The target was the HTH-type transcriptional regulator LrpC from Bacillota: MLDNTDKRILAELCKNSRITMKELGEKVHLTGQAASARVAKLEDSGVIEGYTIKVNQEKLGYPIHVMINIYTKSDYHQPYLSFVSLQEEYIMHNYKISGDCCYVLECKFPSNEILDKFLTELNEYVNYKLTIIISETTRIRQRQ

The starting antibody Fv, with its heavy chain (HC) and light chain (LC) each numbered sequentially, was: VH: QVQLVQSGAEVKKPGESVKVSCKASGYTFTDSYIHWVRQAPGQGLEWMGWIDPDSGSTQYNEKFKGRVTITADKSTSTAYMELSSLRSEDTAVYYCARDDYLEIYWGQGTTVTVSS VL: DIQMTQSPSSLSASVGDRVTITCKASQNVSKAVAWYQQKPGKAPKLLISSFGILASGVPSRFSGSGSGTDFTLTISSLQPEDFATYFCQQLYNSPSTFGQGTKVEIK

A model of the two together, with the target as the first chain:
């Protein structure tokens, strides 16, 4: 079970995962050693699954951001899943969803020409609806 | 490391049924389709059917429809193939195969011999 | 159902030869064709997955190409361990179907 100190540790790590254990301890009223022990426990238990970075995809050369609703042509989804596995450079997330369609695919692309080629190949396996994401208006950990 | 371990060889009489098991390990069982494929002595590979262990959805080769049943047990990560009303022509090696998108992993095979 | 027709049914070749096996689908299967090697008494082994991707641990002398209906497995320089039977499989539609097999014999 997580106590209130564990929850504060998670919140501070969400703000800055590069925080030192000394700084973390100061923020949550522990020694650095005690903070480190708690973080290790959260990692060992699987509450902390890992650490990652946010990447500005436009600055990495991928300015086109899309969500694609995937409509499989049958109950046999393997052709689609195999295609997605091959396209790792462009795939951000592939969500299996409930309802009458089967997946939502989030992608990034460097150009409309590459997007068009991707969609042409995708359509060999599935039907789709493309939505281009113009901007993100909600931010994680927004504060007043 | 992915492993598919099948049950041992079976000798059956015509008219009986056989149920072959395929225990999967080294991956999340519900993430991949399991196919069943058989091979009669000196013959090619014959697809029997697949199961999606996540949904329980199946499809069977029409040649076997009515005689084959494919099931999966999520709690034991085990797929099963049952073939009923056995005939001598059903003598074959029976394989399970996990389709991992760009990799396909085969069980070791289960020899089923149908003889009077 | 999609039929997969392999040719040749058998061939005999020498170590070092370039070997080509073809598989023709009865309808468009895009790039969703896999190739397997099977040695006597063993389970099939994946060589080439869908999209012509070389499977992990398979030597680079094996390659797969094709799209639509015509597919080719190539062994650029045949080795003694390549004596086997080779199968294609379409993974585009259910039921998933296999070619009849091609037996490769080394002289």
């Amino acid at each position: 079970m997580l106590d209130n100190t564990d929850k504060r540790i998670l919140a501070e790590l969400c703000k800055n995962s590069r925080i030192t254990m000394k700084e973390l301890g100061e923020k949550v009223h522990l020694t650095g050693q005690a903070a480190s022990a708690r973080v290790a426990k959260l990692e060992d238990s699987g509450v902390i699954e890992g650490y990652t970075i946010k990447v500005n995809q436009e600055k990495l050369g991928y300015p086109i951001h899309v969500m694609i609703n995937i409509y499989t042509k049958s109950d046999y989804h393997q052709p689609y899943l195999s295609f997605v596995s091959l396209q790792e450079e462009y795939i951000m997330h592939n969500y299996k969803i409930s309802g009458d369609c089967c997946y939502v695919l989030e992608c990034k692309f460097p150009s409309n020409e590459i997007l068009d080629k991707f969609l042409t190949e995708l359509n060999e396996y599935v039907n789709y609806k493309l939505t281009i994401i113009i901007s993100e208006t909600t931010r994680i950990r927004q504060r007043q | 490391q992915v492993q598919l371990v099948q049950s041992g060889a079976e000798v059956k009489k015509p008219g009986e049924s056989v149920k072959v098991s395929c225990k999967a390990s080294g991956y999340t069982f519900t993430d991949s389709y399991i196919h069943w494929v058989r091979q009669a002595p000196g013959q090619g590979l014959e697809w029997m059917g697949w199961i999606d262990p996540d949904s329980g959805s199946t499809q069977y080769n029409e040649k076997f429809k009515g005689r084959v049943t494919i099931t999966a047990d999520k709690s034991t990560s085990t797929a099963y193939m049952e073939l009923s009303s056995l005939r001598s022509e059903d003598t074959a090696v029976y394989y399970c195969a996990r389709d991992d998108y760009l990799e396909i992993y085969w069980g070791q095979g289960t020899t089923v011999t149908v003889s009077s | 159902d999609i039929q997969m027709t392999q040719s040749p049914s058998s061939l005999s070749a020498s170590v070092g030869d370039r070997v080509t096996i073809t598989c023709k689908a009865s309808q468009n299967v895009s790039k969703a064709v896999a190739w397997y090697q099977q040695k006597p008494g063993k389970a099939p082994k994946l060589l080439i997955s869908s999209f012509g991707i070389l499977a992990s641990g398979v030597p680079s002398r094996f390659s797969g190409s094709g799209s639509g209906t015509d597919f080719t497995l190539t062994i650029s320089s045949l080795q003694p361990e390549d004596f086997a039977t080779y199968f294609c499989q379409q993974l585009y539609n259910s039921p998933s179907t296999f070619g009849q097999g091609t037996k490769v014999e080394i002289k």

All structures and binding effects described here were computed, and would need to be confirmed by experiment.

The first design, LC Y92V in CDR-L3, was predicted to leave binding about unchanged. LC Tyr92 had packed against target Tyr125 and hydrogen-bonded to the backbone of target Glu124, whereas valine made no lasting contact. A new hydrogen bond from HC Asp99 to target Tyr76 may have offset the loss. The starting Fv remained the parent sequence.

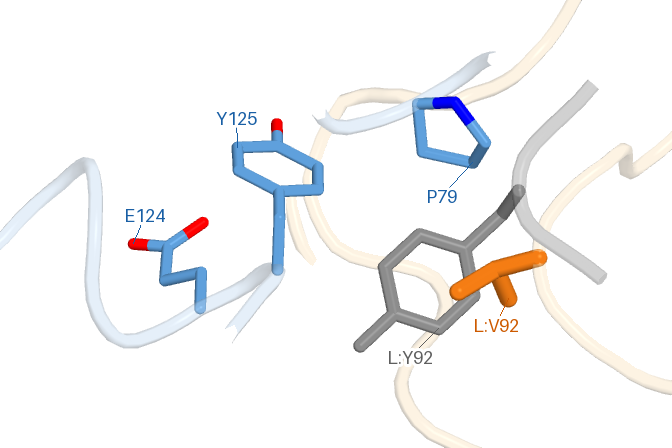
LC Y92V near target Pro79, Glu124 and Tyr125, with the old side chain in gray, the new one in orange and target residues in blue. In every panel, a dashed line is a polar contact in that particular model; the description keeps to bonds found in a majority of the models.

HC H35N, in CDR-H1, gave a poorer predicted binder. HC His35 had only grazed target Tyr76, and with asparagine the complex could not be modelled confidently. So faint a contact did not explain the decline, though the histidine may have supported the neighboring loops.

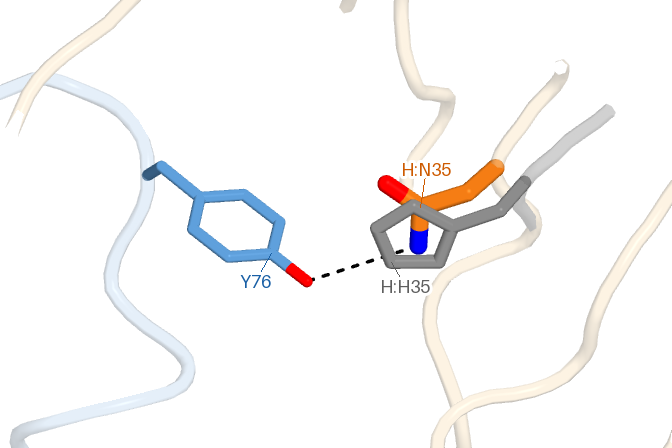
HC H35N beside target Tyr76.

The CDR-H2 mutation HC D52I was predicted to diminish binding. HC Asp52 had lain at the edge of contact with target Lys96, and the isoleucine design had no reliable binding geometry. An acid plausibly suited the surroundings of that positive charge better than a hydrophobic side chain did.

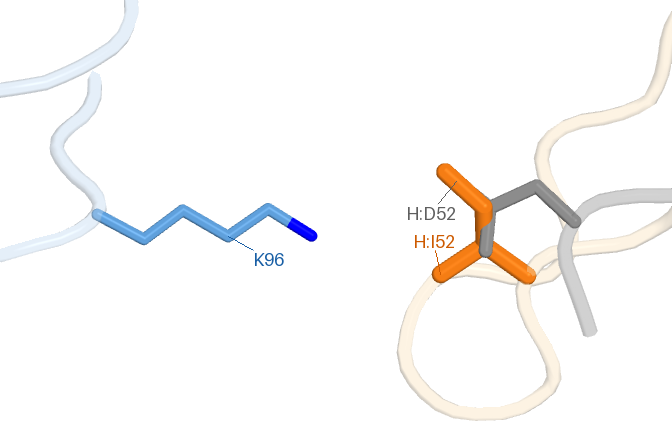
HC D52I near target Lys96.

With HC L102Y in CDR-H3, predicted binding stayed much the same. Leucine had rested on target Ser85 and Leu86, while tyrosine kept only Leu86, and the backbone of HC Tyr101 lost its hydrogen bond to target Ser82. The larger ring seemed to be tolerated without adding anything, and leucine was retained.

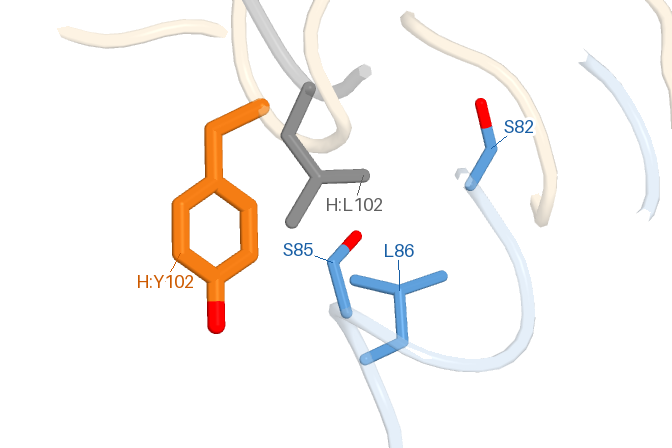
HC L102Y with target Ser82, Ser85 and Leu86.

LC I53Y, in CDR-L2, was expected to bind about as well as the parent sequence. Isoleucine and tyrosine each packed on target Leu86, suggesting that either an aliphatic or an aromatic surface could cover this hydrophobic spot. The mutation was not kept.

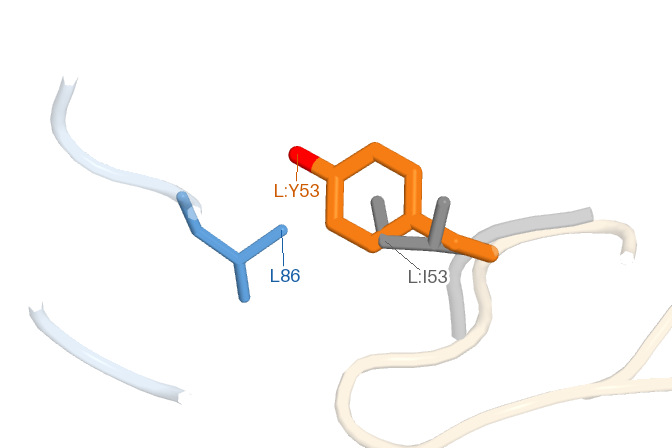
LC I53Y next to target Leu86.

The design carrying HC Y101L in CDR-H3 was a comparable predicted binder. Tyrosine had packed on target Gln78 and Leu81, with its backbone bonded to target Ser82; leucine held only Leu81. HC Tyr33 also lost its hydrogen bond to the backbone of target His77, while LC Ser30 gained packing on target Glu124. Preserving the hydrophobic contact may have been enough, but the parent sequence stayed as it was.

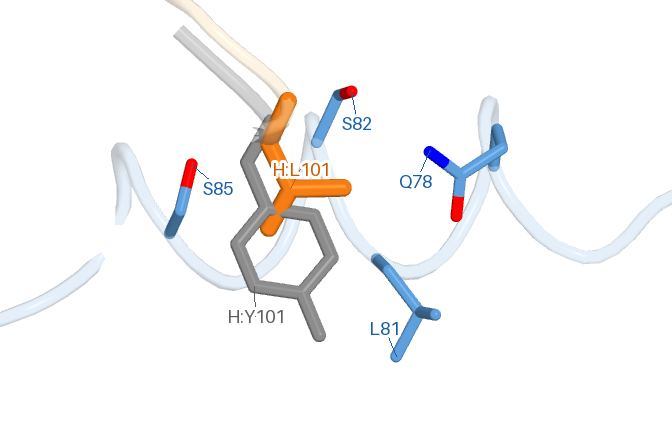
HC Y101L with target Gln78, Leu81, Ser82 and Ser85.

LC L91I, in CDR-L3, was expected to be a weaker binder. Leucine had only brushed target Tyr76 and Pro79, yet its isomer left the placement of the antibody uncertain. Isoleucine branches closer to the backbone and may have fitted the loop less well, although the contacts could not establish this.

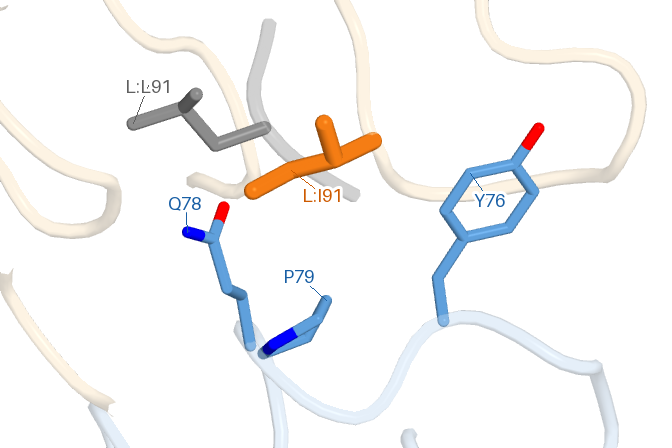
LC L91I near target Tyr76, Gln78 and Pro79.

LC A32V, in CDR-L1, was predicted to boost binding. Alanine had made no consistent contact, but valine reached target Tyr125, and the backbone of LC Leu91 gained a hydrogen bond to target Tyr76. The added methyl groups probably filled space beside the Tyr125 ring, a good match for a compact nonpolar side chain. This design became the parent sequence.

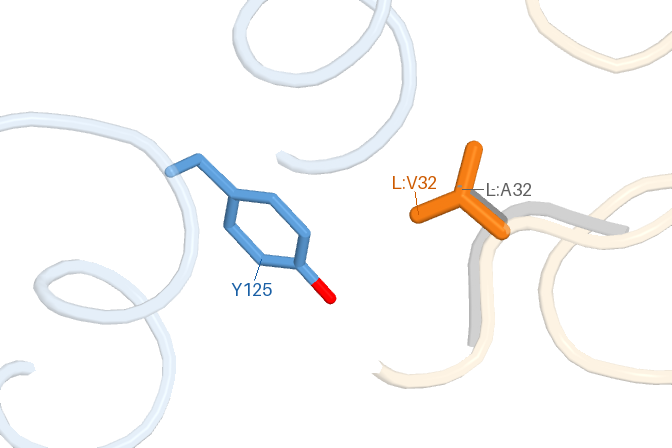
LC A32V beside target Tyr125.

Introducing LC F51V into CDR-L2 produced a poorer predicted binder. Phenylalanine had spanned target Ser82, Phe83, Leu86 and Tyr125, and valine held none of them. The binding geometry shifted too: the salt bridge from HC Asp54 to target Lys96 disappeared, as did the hydrogen bond from LC Ser30 to Tyr125 and the packing of HC Tyr101 on target Ser85. HC Asp99 and LC Leu91 made new contacts with target Tyr76, but these apparently could not replace a broad ring on a largely hydrophobic patch.

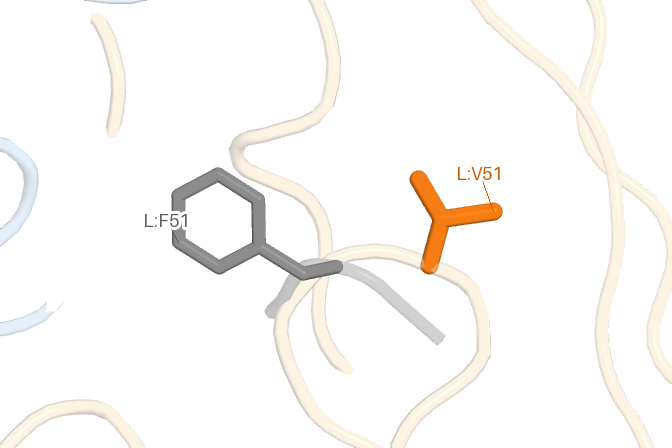
LC F51V, with the earlier binder superimposed on the new pose and no target residue close enough to be drawn.

Predicted binding was essentially unaffected by LC N93L in CDR-L3. Asparagine and leucine alike only skimmed target Tyr76, so the extra hydrophobic surface presumably had little to bury itself against. Asparagine stayed.

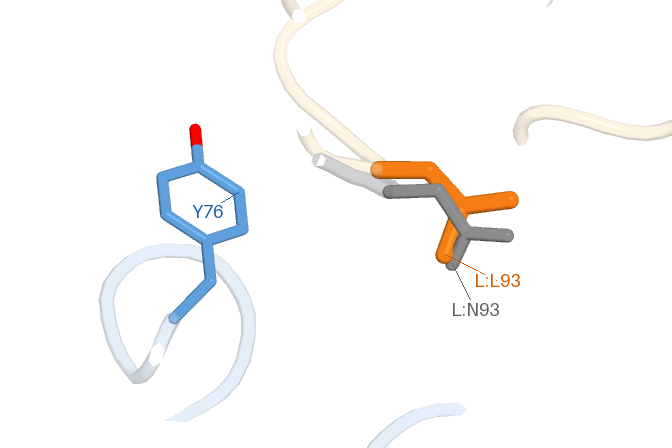
LC N93L near target Tyr76.

The CDR-L1 design LC S30A was expected to be a stronger binder. Serine had hydrogen-bonded to and packed on target Tyr125; alanine gave up the bond but packed on both Tyr125 and target Glu124. Elsewhere, HC His35 settled against target Tyr76, HC Asp99 hydrogen-bonded to it, and HC Leu102 reached target Ser82. HC Tyr101 lost packing on target Gln78 and Ser82, and LC Leu91 lost its backbone bond to Tyr76.

A hydroxyl must shed water to bind, so its hydrogen bond can be worth little overall, and a plain methyl group may have let the interface seat better. LC Ala30 joined LC Val32 in the parent sequence.

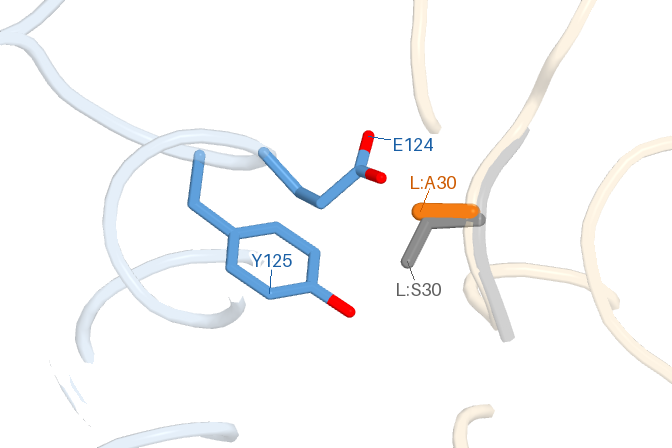
LC S30A with target Glu124 and Tyr125.

HC Y33V, in CDR-H1, was predicted to diminish binding. Tyrosine had hydrogen-bonded to the backbone of target Asp75 and His77 while packing on target Tyr76 and Gln78. Valine retained only the Gln78 contact, and HC Tyr101 regained packing on Gln78 and target Ser82. A short side chain without a hydroxyl probably could neither cover this target loop nor reach its backbone.

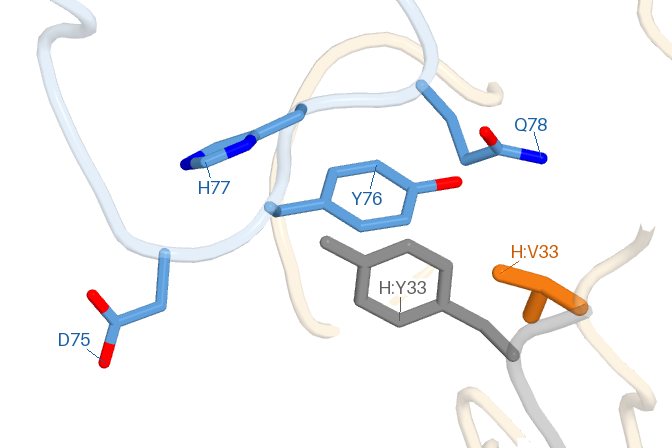
HC Y33V with target Asp75, Tyr76, His77 and Gln78.

At the same position, HC Y33E made a far poorer predicted binder. Glutamate lost the tyrosine's interactions and scarcely reached target Gln78. HC His35 came away from target Tyr76, and HC Trp50 and HC Ser57 from target Asp75, although HC Tyr101 and HC Leu102 gained packing on the adjoining helix. Beyond removing the ring, this mutation put a negative charge near Asp75, which may explain why it fared worse than valine.

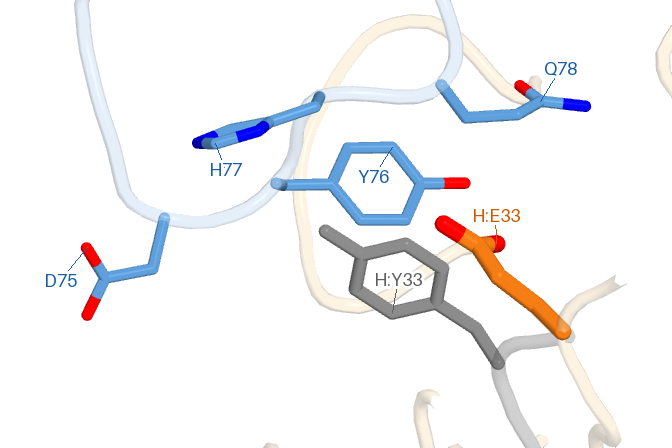
HC Y33E with target Asp75, Tyr76, His77 and Gln78.

HC D100Y, in CDR-H3, yielded a better predicted binder. Both the old and the new side chain made only marginal contact with target Gln78, so direct contacts did not account for the gain. The neighbors changed instead: HC Asp99 added packing on target Tyr76, and the backbone of HC Tyr101 hydrogen-bonded to Gln78. Replacing the charge with a ring may have repositioned the loop favorably. The mutation was carried into the parent sequence.

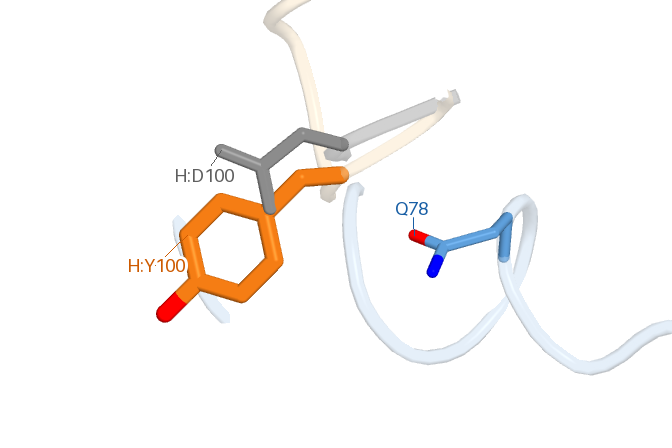
HC D100Y near target Gln78.

Next door in CDR-H3, HC D99N was expected to be a weaker binder. Asparagine kept the aspartate's hydrogen bond to target Tyr76 and its packing on target Gln78, but no longer packed on Tyr76. HC Tyr33 also lost contact with Gln78, and LC Asn28 lost a hydrogen bond to target Glu124. Since the side chains are similar in size, the carboxylate itself may have mattered, perhaps as a stronger hydrogen-bond acceptor.

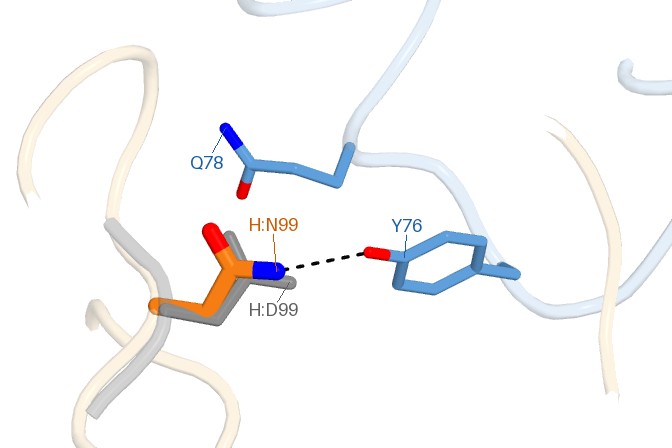
HC D99N with target Tyr76 and Gln78.

LC Y92L, in CDR-L3, was predicted to bind about as well as the parent sequence. Tyrosine had packed on target Glu124 and Tyr125 and bonded to the Glu124 backbone. Leucine packed on target Pro79 and Tyr125 instead, while LC Leu91 lost its packing on target Tyr76. As with valine earlier, the tyrosine's hydrogen bond appeared dispensable, and the mutation was not adopted.

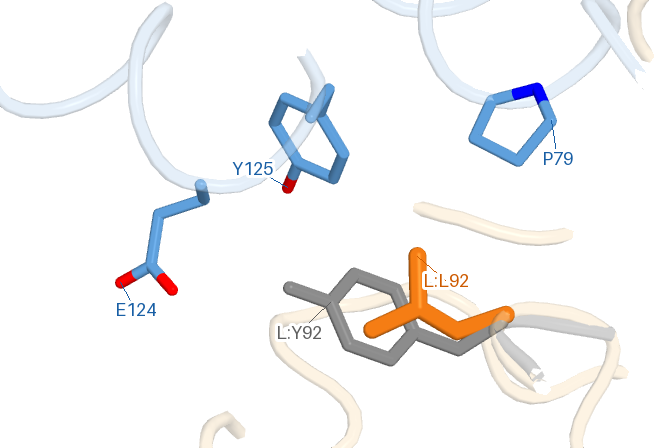
LC Y92L with target Pro79, Glu124 and Tyr125.

The best design overall combined LC A32V, LC S30A and HC D100Y. It was a far better predicted binder than the starting Fv, although its interface was modelled with only moderate confidence. Its sequence was: VH: QVQLVQSGAEVKKPGESVKVSCKASGYTFTDSYIHWVRQAPGQGLEWMGWIDPDSGSTQYNEKFKGRVTITADKSTSTAYMELSSLRSEDTAVYYCARDYYLEIYWGQGTTVTVSS VL: DIQMTQSPSSLSASVGDRVTITCKASQNVAKVVAWYQQKPGKAPKLLISSFGILASGVPSRFSGSGSGTDFTLTISSLQPEDFATYFCQQLYNSPSTFGQGTKVEIK

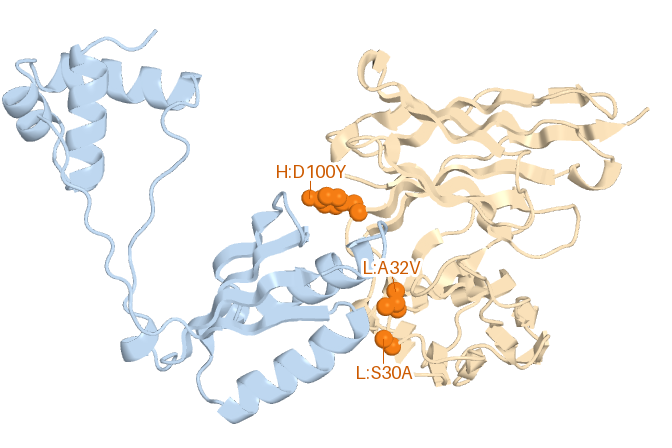
The whole final complex, with the target in pale blue, the binder in pale orange and the side chains that differ from the start as orange spheres.

Around target Asp75 to Gln78, the predictions favored HC Tyr33, with a ring for packing and a hydroxyl for the target backbone, and the carboxylate of HC Asp99. HC His35 and HC Trp50 also packed there, and tyrosine was preferred to aspartate at HC position 100. On the helical surface formed by target Ser82, Phe83, Leu86 and Tyr125, they favored the broad aromatic ring of LC Phe51, with small nonpolar residues, LC Ala30 and LC Val32, against Tyr125.

HC positions 101 and 102 and LC positions 53, 92 and 93 accepted the hydrophobic or aromatic replacements tried, without predicted gain. The predictions argued against shrinking HC Tyr33 or LC Phe51, neutralizing HC Asp99 and, above all, placing an acid at HC position 33 near target Asp75. They also favored leaving HC His35, HC Asp52 and LC Leu91 alone, however slight their initial contacts had seemed.